# Ranking antibody variants against a fission yeast synthase

The target was the putative holo-[acyl-carrier-protein] synthase of Schizosaccharomyces pombe: MGLGIDILKISRISRLIQRSPEWEKNFLKKCLCENEIKKYNLIKSNSSLPRLSEQAKWLAVRWCVKEAVFKALQPNFRVYMSMMEYVRTPTGYPSVVIHDPRFPLSPVMVSVSHEEDLVVANALYLPSMPKT

The starting antibody Fv, with VH and VL each numbered sequentially, was: VH: EVQLVQSGAEVKKPGASVKVSCKASGYTFTLYYMHWVRQAPGQGLEWIGYIDPKSGETTYARKFQGRVTMTADTSTSTVYMELSSLRSEDTAVYYCARALHVDYRGFAYWGQGTLVTVSS VL: DVQVTQSPSSLSASVGDRVTITCRSSQSLSEEELFDLISWYLHKPGKAPQLLIYELILRASGVPDRFSGSGSGTDFTLTISSLQPEDFATYYCQQKSKGTYTFGQGTKVEIK

In silico complex, binder last:
């Protein structure tokens, strides 16, 4: 069993993505999977400069939840953030798909909240979870 | 290979009921919701509802609430959709469909369709 | 209730043409909601529908690169960059909303 929590400021992400195009490119490669990079690029192409906070929030949620998942799995597995994809279940709950053959189904339960400038994420790994 | 195989065409009179089956294979039946979608002649696709085969819980589109019943038989990996109080406008091809992934992501797998004809 | 309207209802085109089909939601969607909620399907008479695009922009397995999706706010598009003979069909967008699913009314793409 593993528990992970993470918290971060959206404004921190805003400052990081403004710093340089090269920094942003390297961060996206490290943090996002291919599907998420495609989505982020669409957000950027549709956005004007006043929408930087929306770009930052989108990245912050994904970074925060992936940090929580990494911490929850760390005792048992090493999984890179770029292997993780933040998605929603058919009922609308947040979920994390891991693009690794060891995890054909999500190994974690996650919850994410944000308020003003903060994002908080939790992840719970239960290796012997009841069948769904 | 995921396969959804439906029962054959049906001809019914107004006021009757029809029960269409959808047999699933190639995956763990209880992990995925089963959806039903229909298309009446000259009309577009219309979502009817879904069932969770594990729990038997259902959600139906408002239009069909009170007339549709979905059930699942885990021993045969089969979902059933029953539509009652049939009208001529219920004439359609009925499809079962499964999402791409347990986390949804679009309806990737479809049955071959079952024509239900309601005529007097 | 969210409604989804497609345009055009039909169009005529030739092999090699660029084709764009538009869906409009009755509600403006956030960028997060757009990716969760929008899919595109191809449907030919006598065959089951085929998933083309999910999560606004992602191609389903086996779907050629000529198909692409995009959108923002209330407007979503499917683009076929160079129409092929097998692409003459009816196309549907689909929006998921609060546990329910709504298809657009369809766009028939016919040979000119």
């Amino acid at each position: 069993m593993g528990l992970g929590i993470d918290i971060l400021k959206i404004s921190r992400i805003s400052r990081l993505i403004q710093r340089s195009p090269e920094w942003e490119k390297n961060f996206l490669k490290k943090c996002l999977c291919e599907n998420e990079i495609k989505k982020y690029n669409l957000i950027k192409s549709n956005s004007s400069l006043p929408r930087l906070s929306e770009q930052a929030k989108w990245l912050a949620v994904r970074w925060c939840v992936k940090e929580a998942v990494f911490k929850a799995l760390q005792p048992n597995f090493r999984v890179y953030m770029s292997m993780m994809e933040y998605v929603r279940t058919p009922t609308g709950y947040p979920s994390v798909v891991i693009h690794d053959p060891r995890f054909p189904l999500s190994p974690v339960m996650v919850s994410v909240s944000h308020e003003e400038d903060l994002v908080v994420a939790n992840a719970l790994y239960l290796p012997s979870m009841p069948k769904t | 290979e995921v396969q959804l195989v439906q029962s054959g065409a049906e001809v019914k009179k107004p006021g009757a009921s029809v029960k269409v089956s959808c047999k699933a294979s190639g995956y763990t039946f209880t992990l995925y919701y089963m959806h039903w979608v229909r298309q009446a002649p000259g009309q577009g696709l219309e979502w009817i509802g879904y069932i969770d085969p594990k729990s038997g819980e259902t959600t139906y589109a408002r239009k069909f609430q009170g007339r549709v019943t979905m059930t699942a038989d885990t021993s045969t990996s089969t979902v059933y959709m029953e539509l009652s109080s049939l009208r001529s406008e219920d004439t359609a091809v009925y499809y079962c469909a499964r999402a791409l992934h347990v986390d949804y992501r679009g309806f990737a797998y479809w049955g071959q369709g079952t024509l239900v004809t309601v005529s007097s | 209730d969210v409604q989804v309207t497609q345009s055009p209802s039909s169009l005529s085109a030739s092999v090699g043409d660029r084709v764009t089909i538009t869906c409009r939601s009755s509600q403006s969607l956030s960028e997060e909601e757009l990716f969760d909620l929008i899919s595109w399907y191809l449907h030919k008479p006598g065959k089951a529908p085929q998933l083309l695009i999910y999560e606004l922009i992602l191609r389903a397995s086996g779907v050629p690169d000529r198909f692409s999706g995009s959108g923002s706010g209330t407007d979503f598009t499917l683009t076929i960059s160079s129409l092929q003979p097998e692409d003459f069909a009816t196309y549907y967008c689909q929006q998921k909303s609060k546990g329910t699913y709504t298809f657009g009314q369809g766009t028939k793409v016919e040979i000119k």

All structures and effects described here came from a prediction model rather than from measurement, and real binding may differ.

## 1. VL F35Y

VL F35Y, applied to the starting design, yielded a far looser predicted binder. VL Phe35 had rested against Lys39, Leu42 and Ile43 on a target helix, and with tyrosine the model could not place the antibody reliably. Perhaps this largely greasy patch had no room for a hydroxyl. The start remained the current lead.

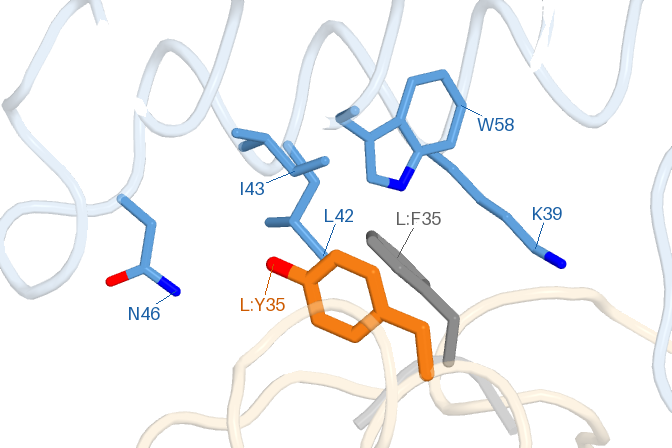
VL F35Y is shown with the old side chain in gray, the new in orange, and target Lys39, Leu42, Ile43, Asn46 and Trp58 in blue. In every panel, a dashed line is a polar contact in that particular model; some don't hold up in repeat predictions, and the text doesn't count them.

## 2. VH K54S

The VH K54S mutant was predicted to bind about as well as the current lead. Neither lysine nor serine at this CDR-H2 position kept a steady hold on the target, which probably explained the indifference. VL Glu31 lost its contact with target Ile43 at no apparent cost. The change was not kept.

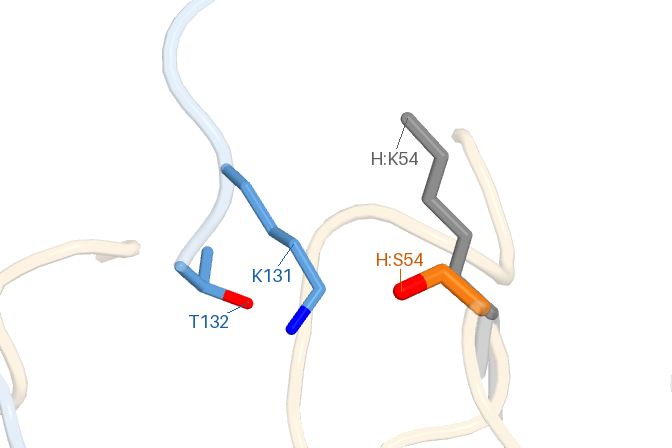
VH K54S is shown with target Lys131 and Thr132.

## 3. VH L31D + VL D36F

With VH L31D + VL D36F, the complex was expected to be more stable. VH Leu31 had leaned on target Leu105, which the aspartate only grazed. VL Asp36 had formed a salt bridge with target Arg88, whereas phenylalanine lay along the strand carrying Tyr86, Val87 and Arg88. Elsewhere, VL Leu58 reached target Lys39, and VL Glu31 slipped off Ile43.

Broader packing may have outweighed the lost charge pair, but neither change was tested alone. Both went into the new lead.

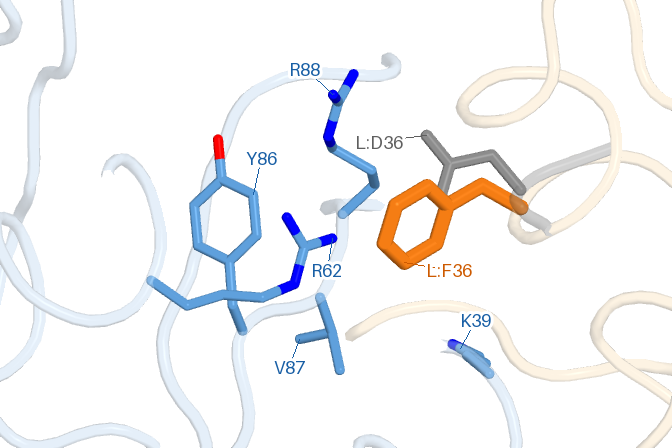
VL D36F is shown with target Lys39, Arg62, Tyr86, Val87 and Arg88.

## 4. VL E55T

Applied to the current lead, VL E55T gave a much looser binder in the prediction. VL Glu55 had paired with target Lys39, despite sitting near the like-charged Glu85. With threonine, no dependable binding geometry emerged, suggesting that the salt bridge mattered more than the repulsion. Glutamate stayed.

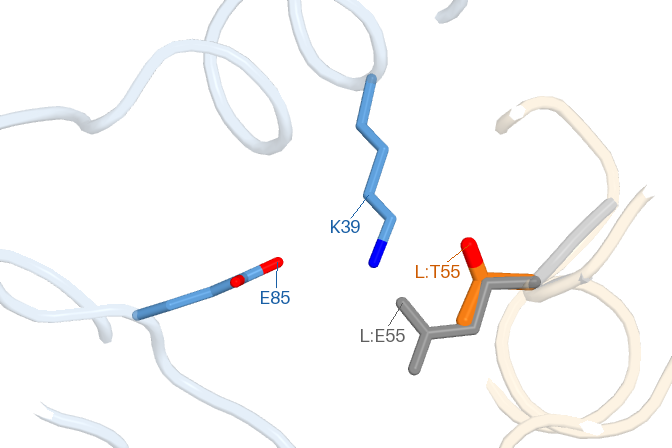
VL E55T is laid onto the earlier design's pose, beside target Lys39 and Glu85.

## 5. VL F36W

The VL F36W mutant bound about as well as the current lead, according to the model. Tryptophan covered the same target residues, Tyr86, Val87 and Arg88, while salt bridges from VL Glu31 to target Arg51 and from VL Glu32 to target Arg88 disappeared. The strand seemed to accept either ring, and phenylalanine was retained.

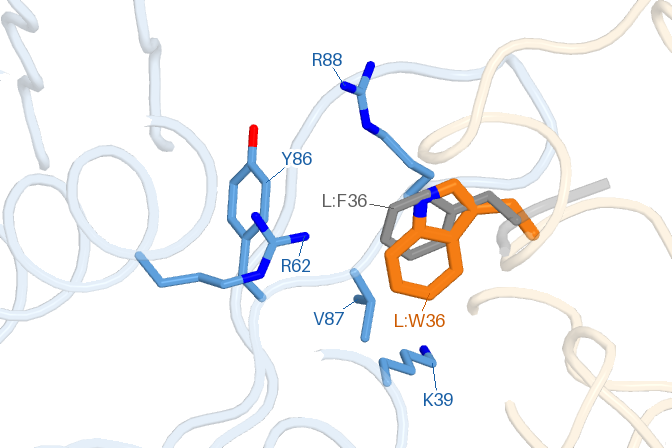
VL F36W is shown with target Lys39, Arg62, Tyr86, Val87 and Arg88.

## 6. VH Y104R

Once the binder acquired VH Y104R, the computed complex was far more stable. Here two neighbors in CDR-H3 traded jobs. VH Tyr104 had lain against target Pro90, but the arginine bridged to target Glu85, near Lys39. VH Arg105 left that very spot, settled on Pro90 and hydrogen-bonded to the target backbone at Thr89 and Pro90. VH Asp103 lost touch with target Val87.

The gain plausibly came from adding backbone hydrogen bonds while keeping Glu85 paired. This mutant became the current lead.

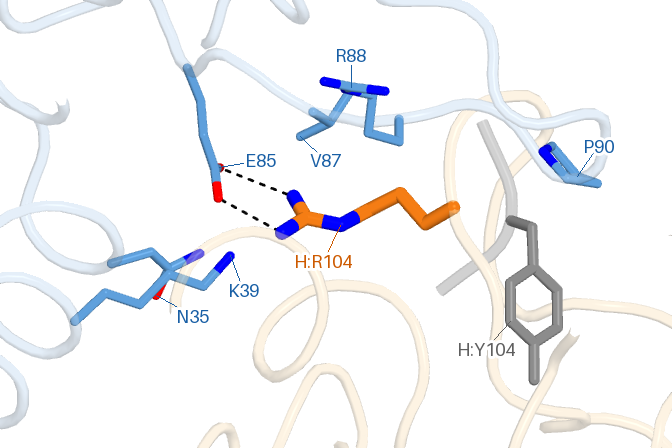
VH Y104R is shown with target Asn35, Lys39, Glu85, Val87, Arg88 and Pro90.

## 7. VH R104H + VL F35R

VH R104H + VL F35R yielded a far looser modelled binder. No trustworthy pose was found, so only the old contacts offered clues. Histidine, short and mostly neutral, was unlikely to preserve the bridge to target Glu85. In VL, arginine put a positive charge where a ring had met target Lys39, Leu42 and Ile43. Either change or both could have done the damage, and neither was kept.

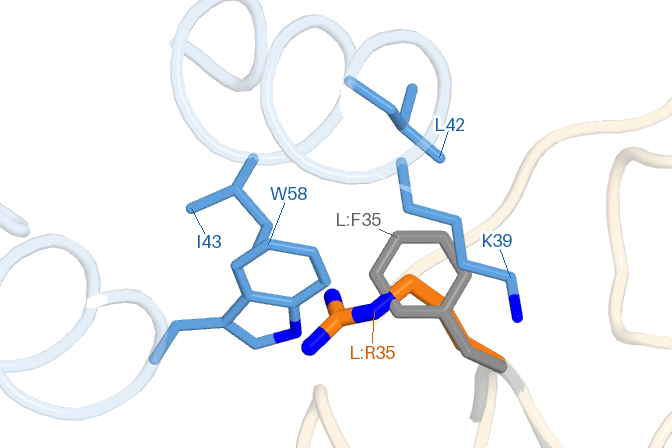
VL F35R is laid onto the earlier design's pose, beside target Lys39, Leu42, Ile43 and Trp58.

## 8. VH D103W

The VH D103W mutant was predicted to bind worse. VH Asp103 had touched target Thr89, Ser95 and Val97, with a hydrogen bond to Ser95. Tryptophan lay against Val87, Val97 and Leu105 without that bond. VH Tyr33 also lost target Thr91, and VH Arg105 lost its hold on Pro90. The bulky ring apparently unsettled its neighbors, and aspartate stayed.

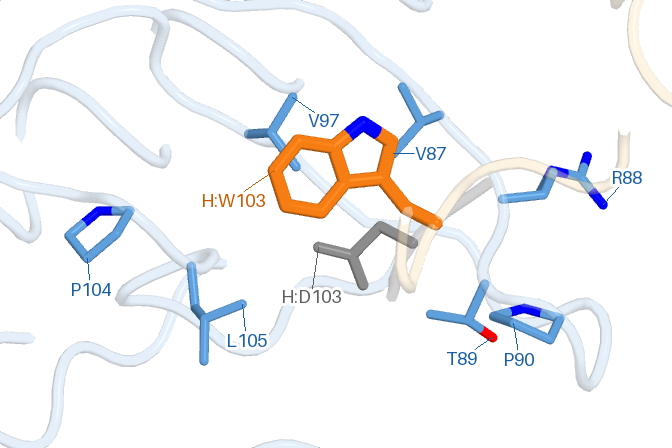
VH D103W is shown with target residues including Val87, Thr89, Pro90, Val97 and Leu105.

## 9. VL E55D

With VL E55D, the complex was expected to be far less stable. Yet aspartate still bridged to target Lys39 near Glu85, and it now packed against that lysine too. VH Asp103 even gained contact with target Val87, as did VL Lys96 with Pro90. The shorter side chain may have strained the fit, but the contacts did not explain the loss. The current lead stood.

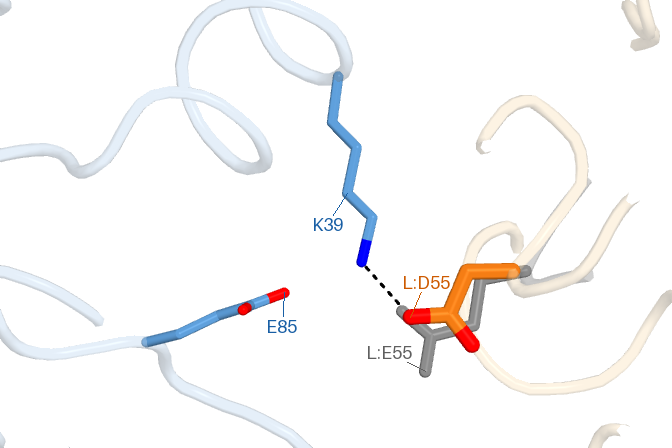
VL E55D is shown with target Lys39 and Glu85.

## 10. VH Y33L

VH Y33L gave a binder predicted to be roughly equivalent to the current lead. The tyrosine had covered target Pro90 and Thr91, while leucine merely brushed Pro90. Meanwhile, VH Asp31 found a salt bridge with target Lys131. Either that compensated or the ring had contributed little. Tyrosine was retained.

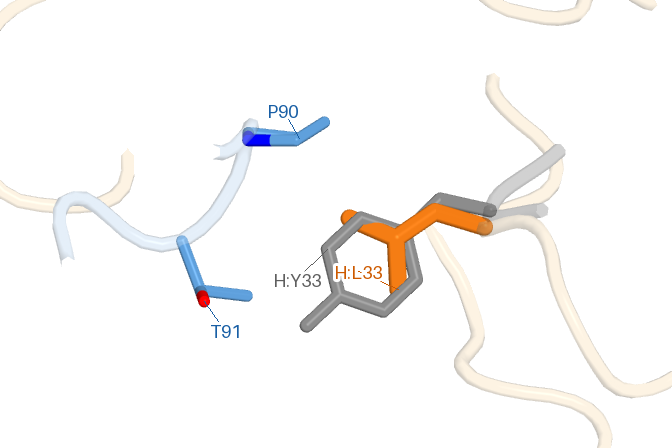
VH Y33L is shown with target Pro90 and Thr91.

## 11. VL E31L

The VL E31L mutant bound the target better in the model. VL Glu31 had rested on target Ile43 and formed a salt bridge with Arg51, and leucine kept only the Ile43 contact. A nonpolar side chain presumably suited isoleucine better, since burying a carboxylate is costly and exposed salt bridges often contribute little. This mutant became the current lead.

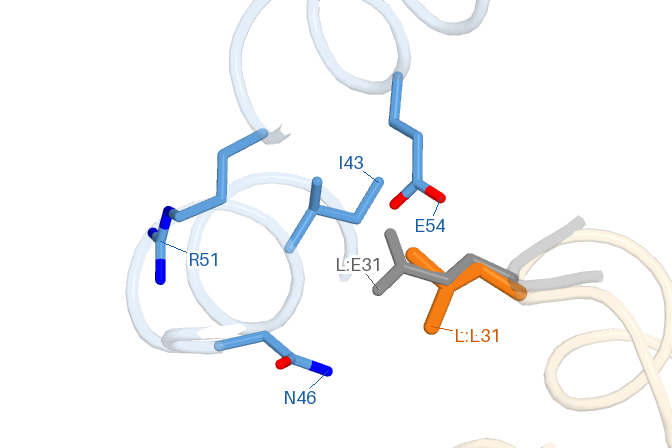
VL E31L is shown with target Ile43, Asn46, Arg51 and Glu54.

## 12. VH R104S

When the binder took on VH R104S, the predicted complex was much less stable. Serine sat against target Pro90 in place of arginine's bridge to Glu85. VH Arg105 took over Glu85, giving up its Thr89 backbone bond and its packing on Pro90. A new bridge from VL Glu32 to target Arg88 evidently fell short of compensating, and the change was dropped.

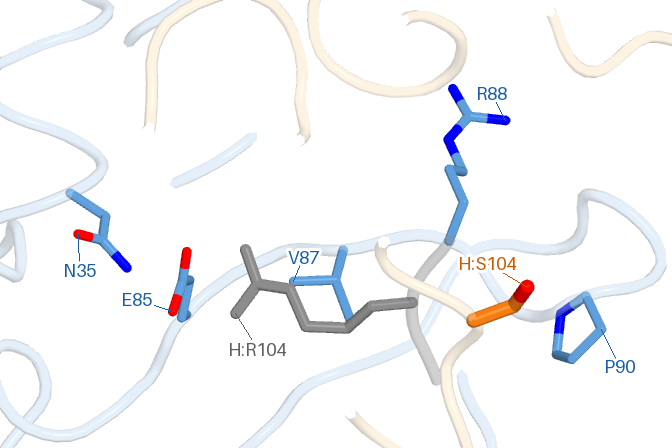
VH R104S is shown with target Asn35, Glu85, Val87, Arg88 and Pro90.

## 13. VH R104Y

VH R104Y, which restored the starting residue, yielded a far looser computed binder. Tyrosine returned to target Pro90, and VH Arg105 swung back to Glu85 near Lys39, losing its Thr89 bond and Pro90 packing. This supported the idea that position 104 governed where its neighbor could sit. Arginine stayed.

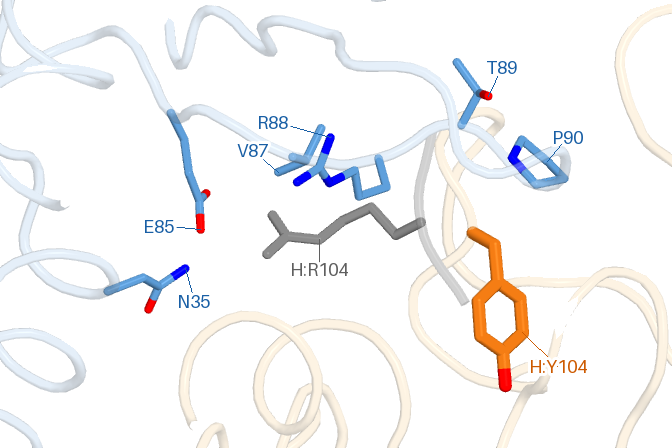
VH R104Y is shown with target Asn35, Glu85, Val87, Arg88, Thr89 and Pro90.

## 14. VH R104K

The VH R104K mutant was predicted to bind far worse. Lysine kept the bridge to target Glu85 and no longer crowded Lys39, while VH His101 gained contact with target Val97, and VH Asp103 with Val87 and Val97. These contacts left the drop unexplained, although arginine's longer reach and forked hydrogen bonding may have mattered. The current lead was unchanged.

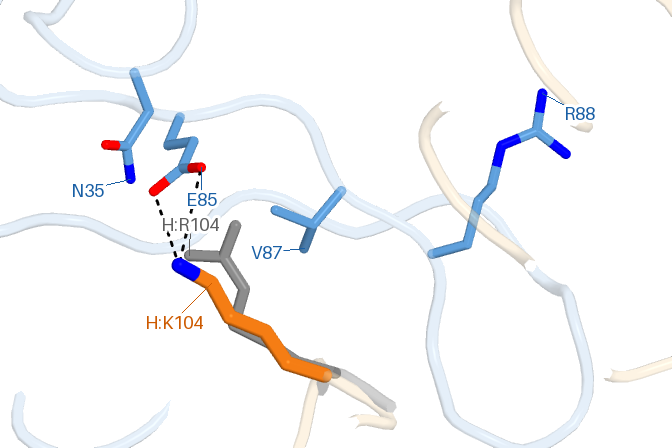
VH R104K is shown with target Asn35, Glu85, Val87 and Arg88.

## What the predictions favored

The best design carried VH L31D + VH Y104R + VL E31L + VL D36F and ranked far above the start, with a confidently predicted interface.

Its sequence was: VH: EVQLVQSGAEVKKPGASVKVSCKASGYTFTDYYMHWVRQAPGQGLEWIGYIDPKSGETTYARKFQGRVTMTADTSTSTVYMELSSLRSEDTAVYYCARALHVDRRGFAYWGQGTLVTVSS VL: DVQVTQSPSSLSASVGDRVTITCRSSQSLSLEELFFLISWYLHKPGKAPQLLIYELILRASGVPDRFSGSGSGTDFTLTISSLQPEDFATYYCQQKSKGTYTFGQGTKVEIK

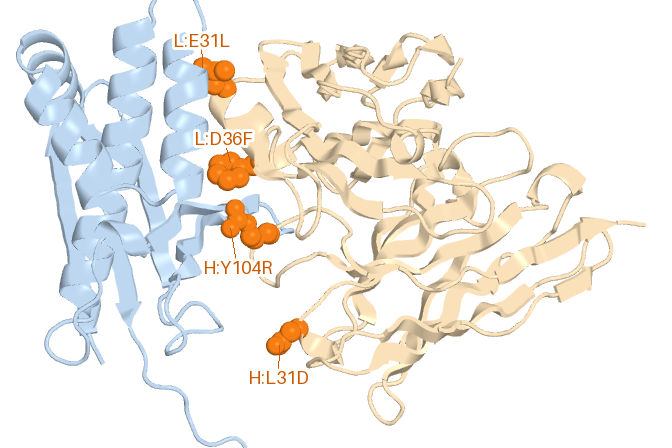
The final complex is shown with the target in pale blue, the binder in pale orange, and side chains that differ from the start as orange spheres.

So what did this target want? Along its helix at Lys39, Leu42 and Ile43, the predictions favored nonpolar side chains, namely phenylalanine at VL 35 and leucine at VL 31. Over the strand at Val87 and Arg88, either phenylalanine or tryptophan served at VL 36.

The charged partners were more exacting. The model preferred glutamate at VL 55 for target Lys39, and arginine at VH 104 for target Glu85, which seemed to free VH Arg105 for Thr89 and Pro90. At VH 103, it favored the small aspartate that hydrogen-bonded to target Ser95.

VH 33 and VH 54 each tolerated the one change tried. The predictions argued against a hydroxyl on the VL 35 ring, bulk at VH 103, and removing the charge at VL 55 or VH 104. At those last two positions, even a shorter side chain of the same charge carried a large predicted cost.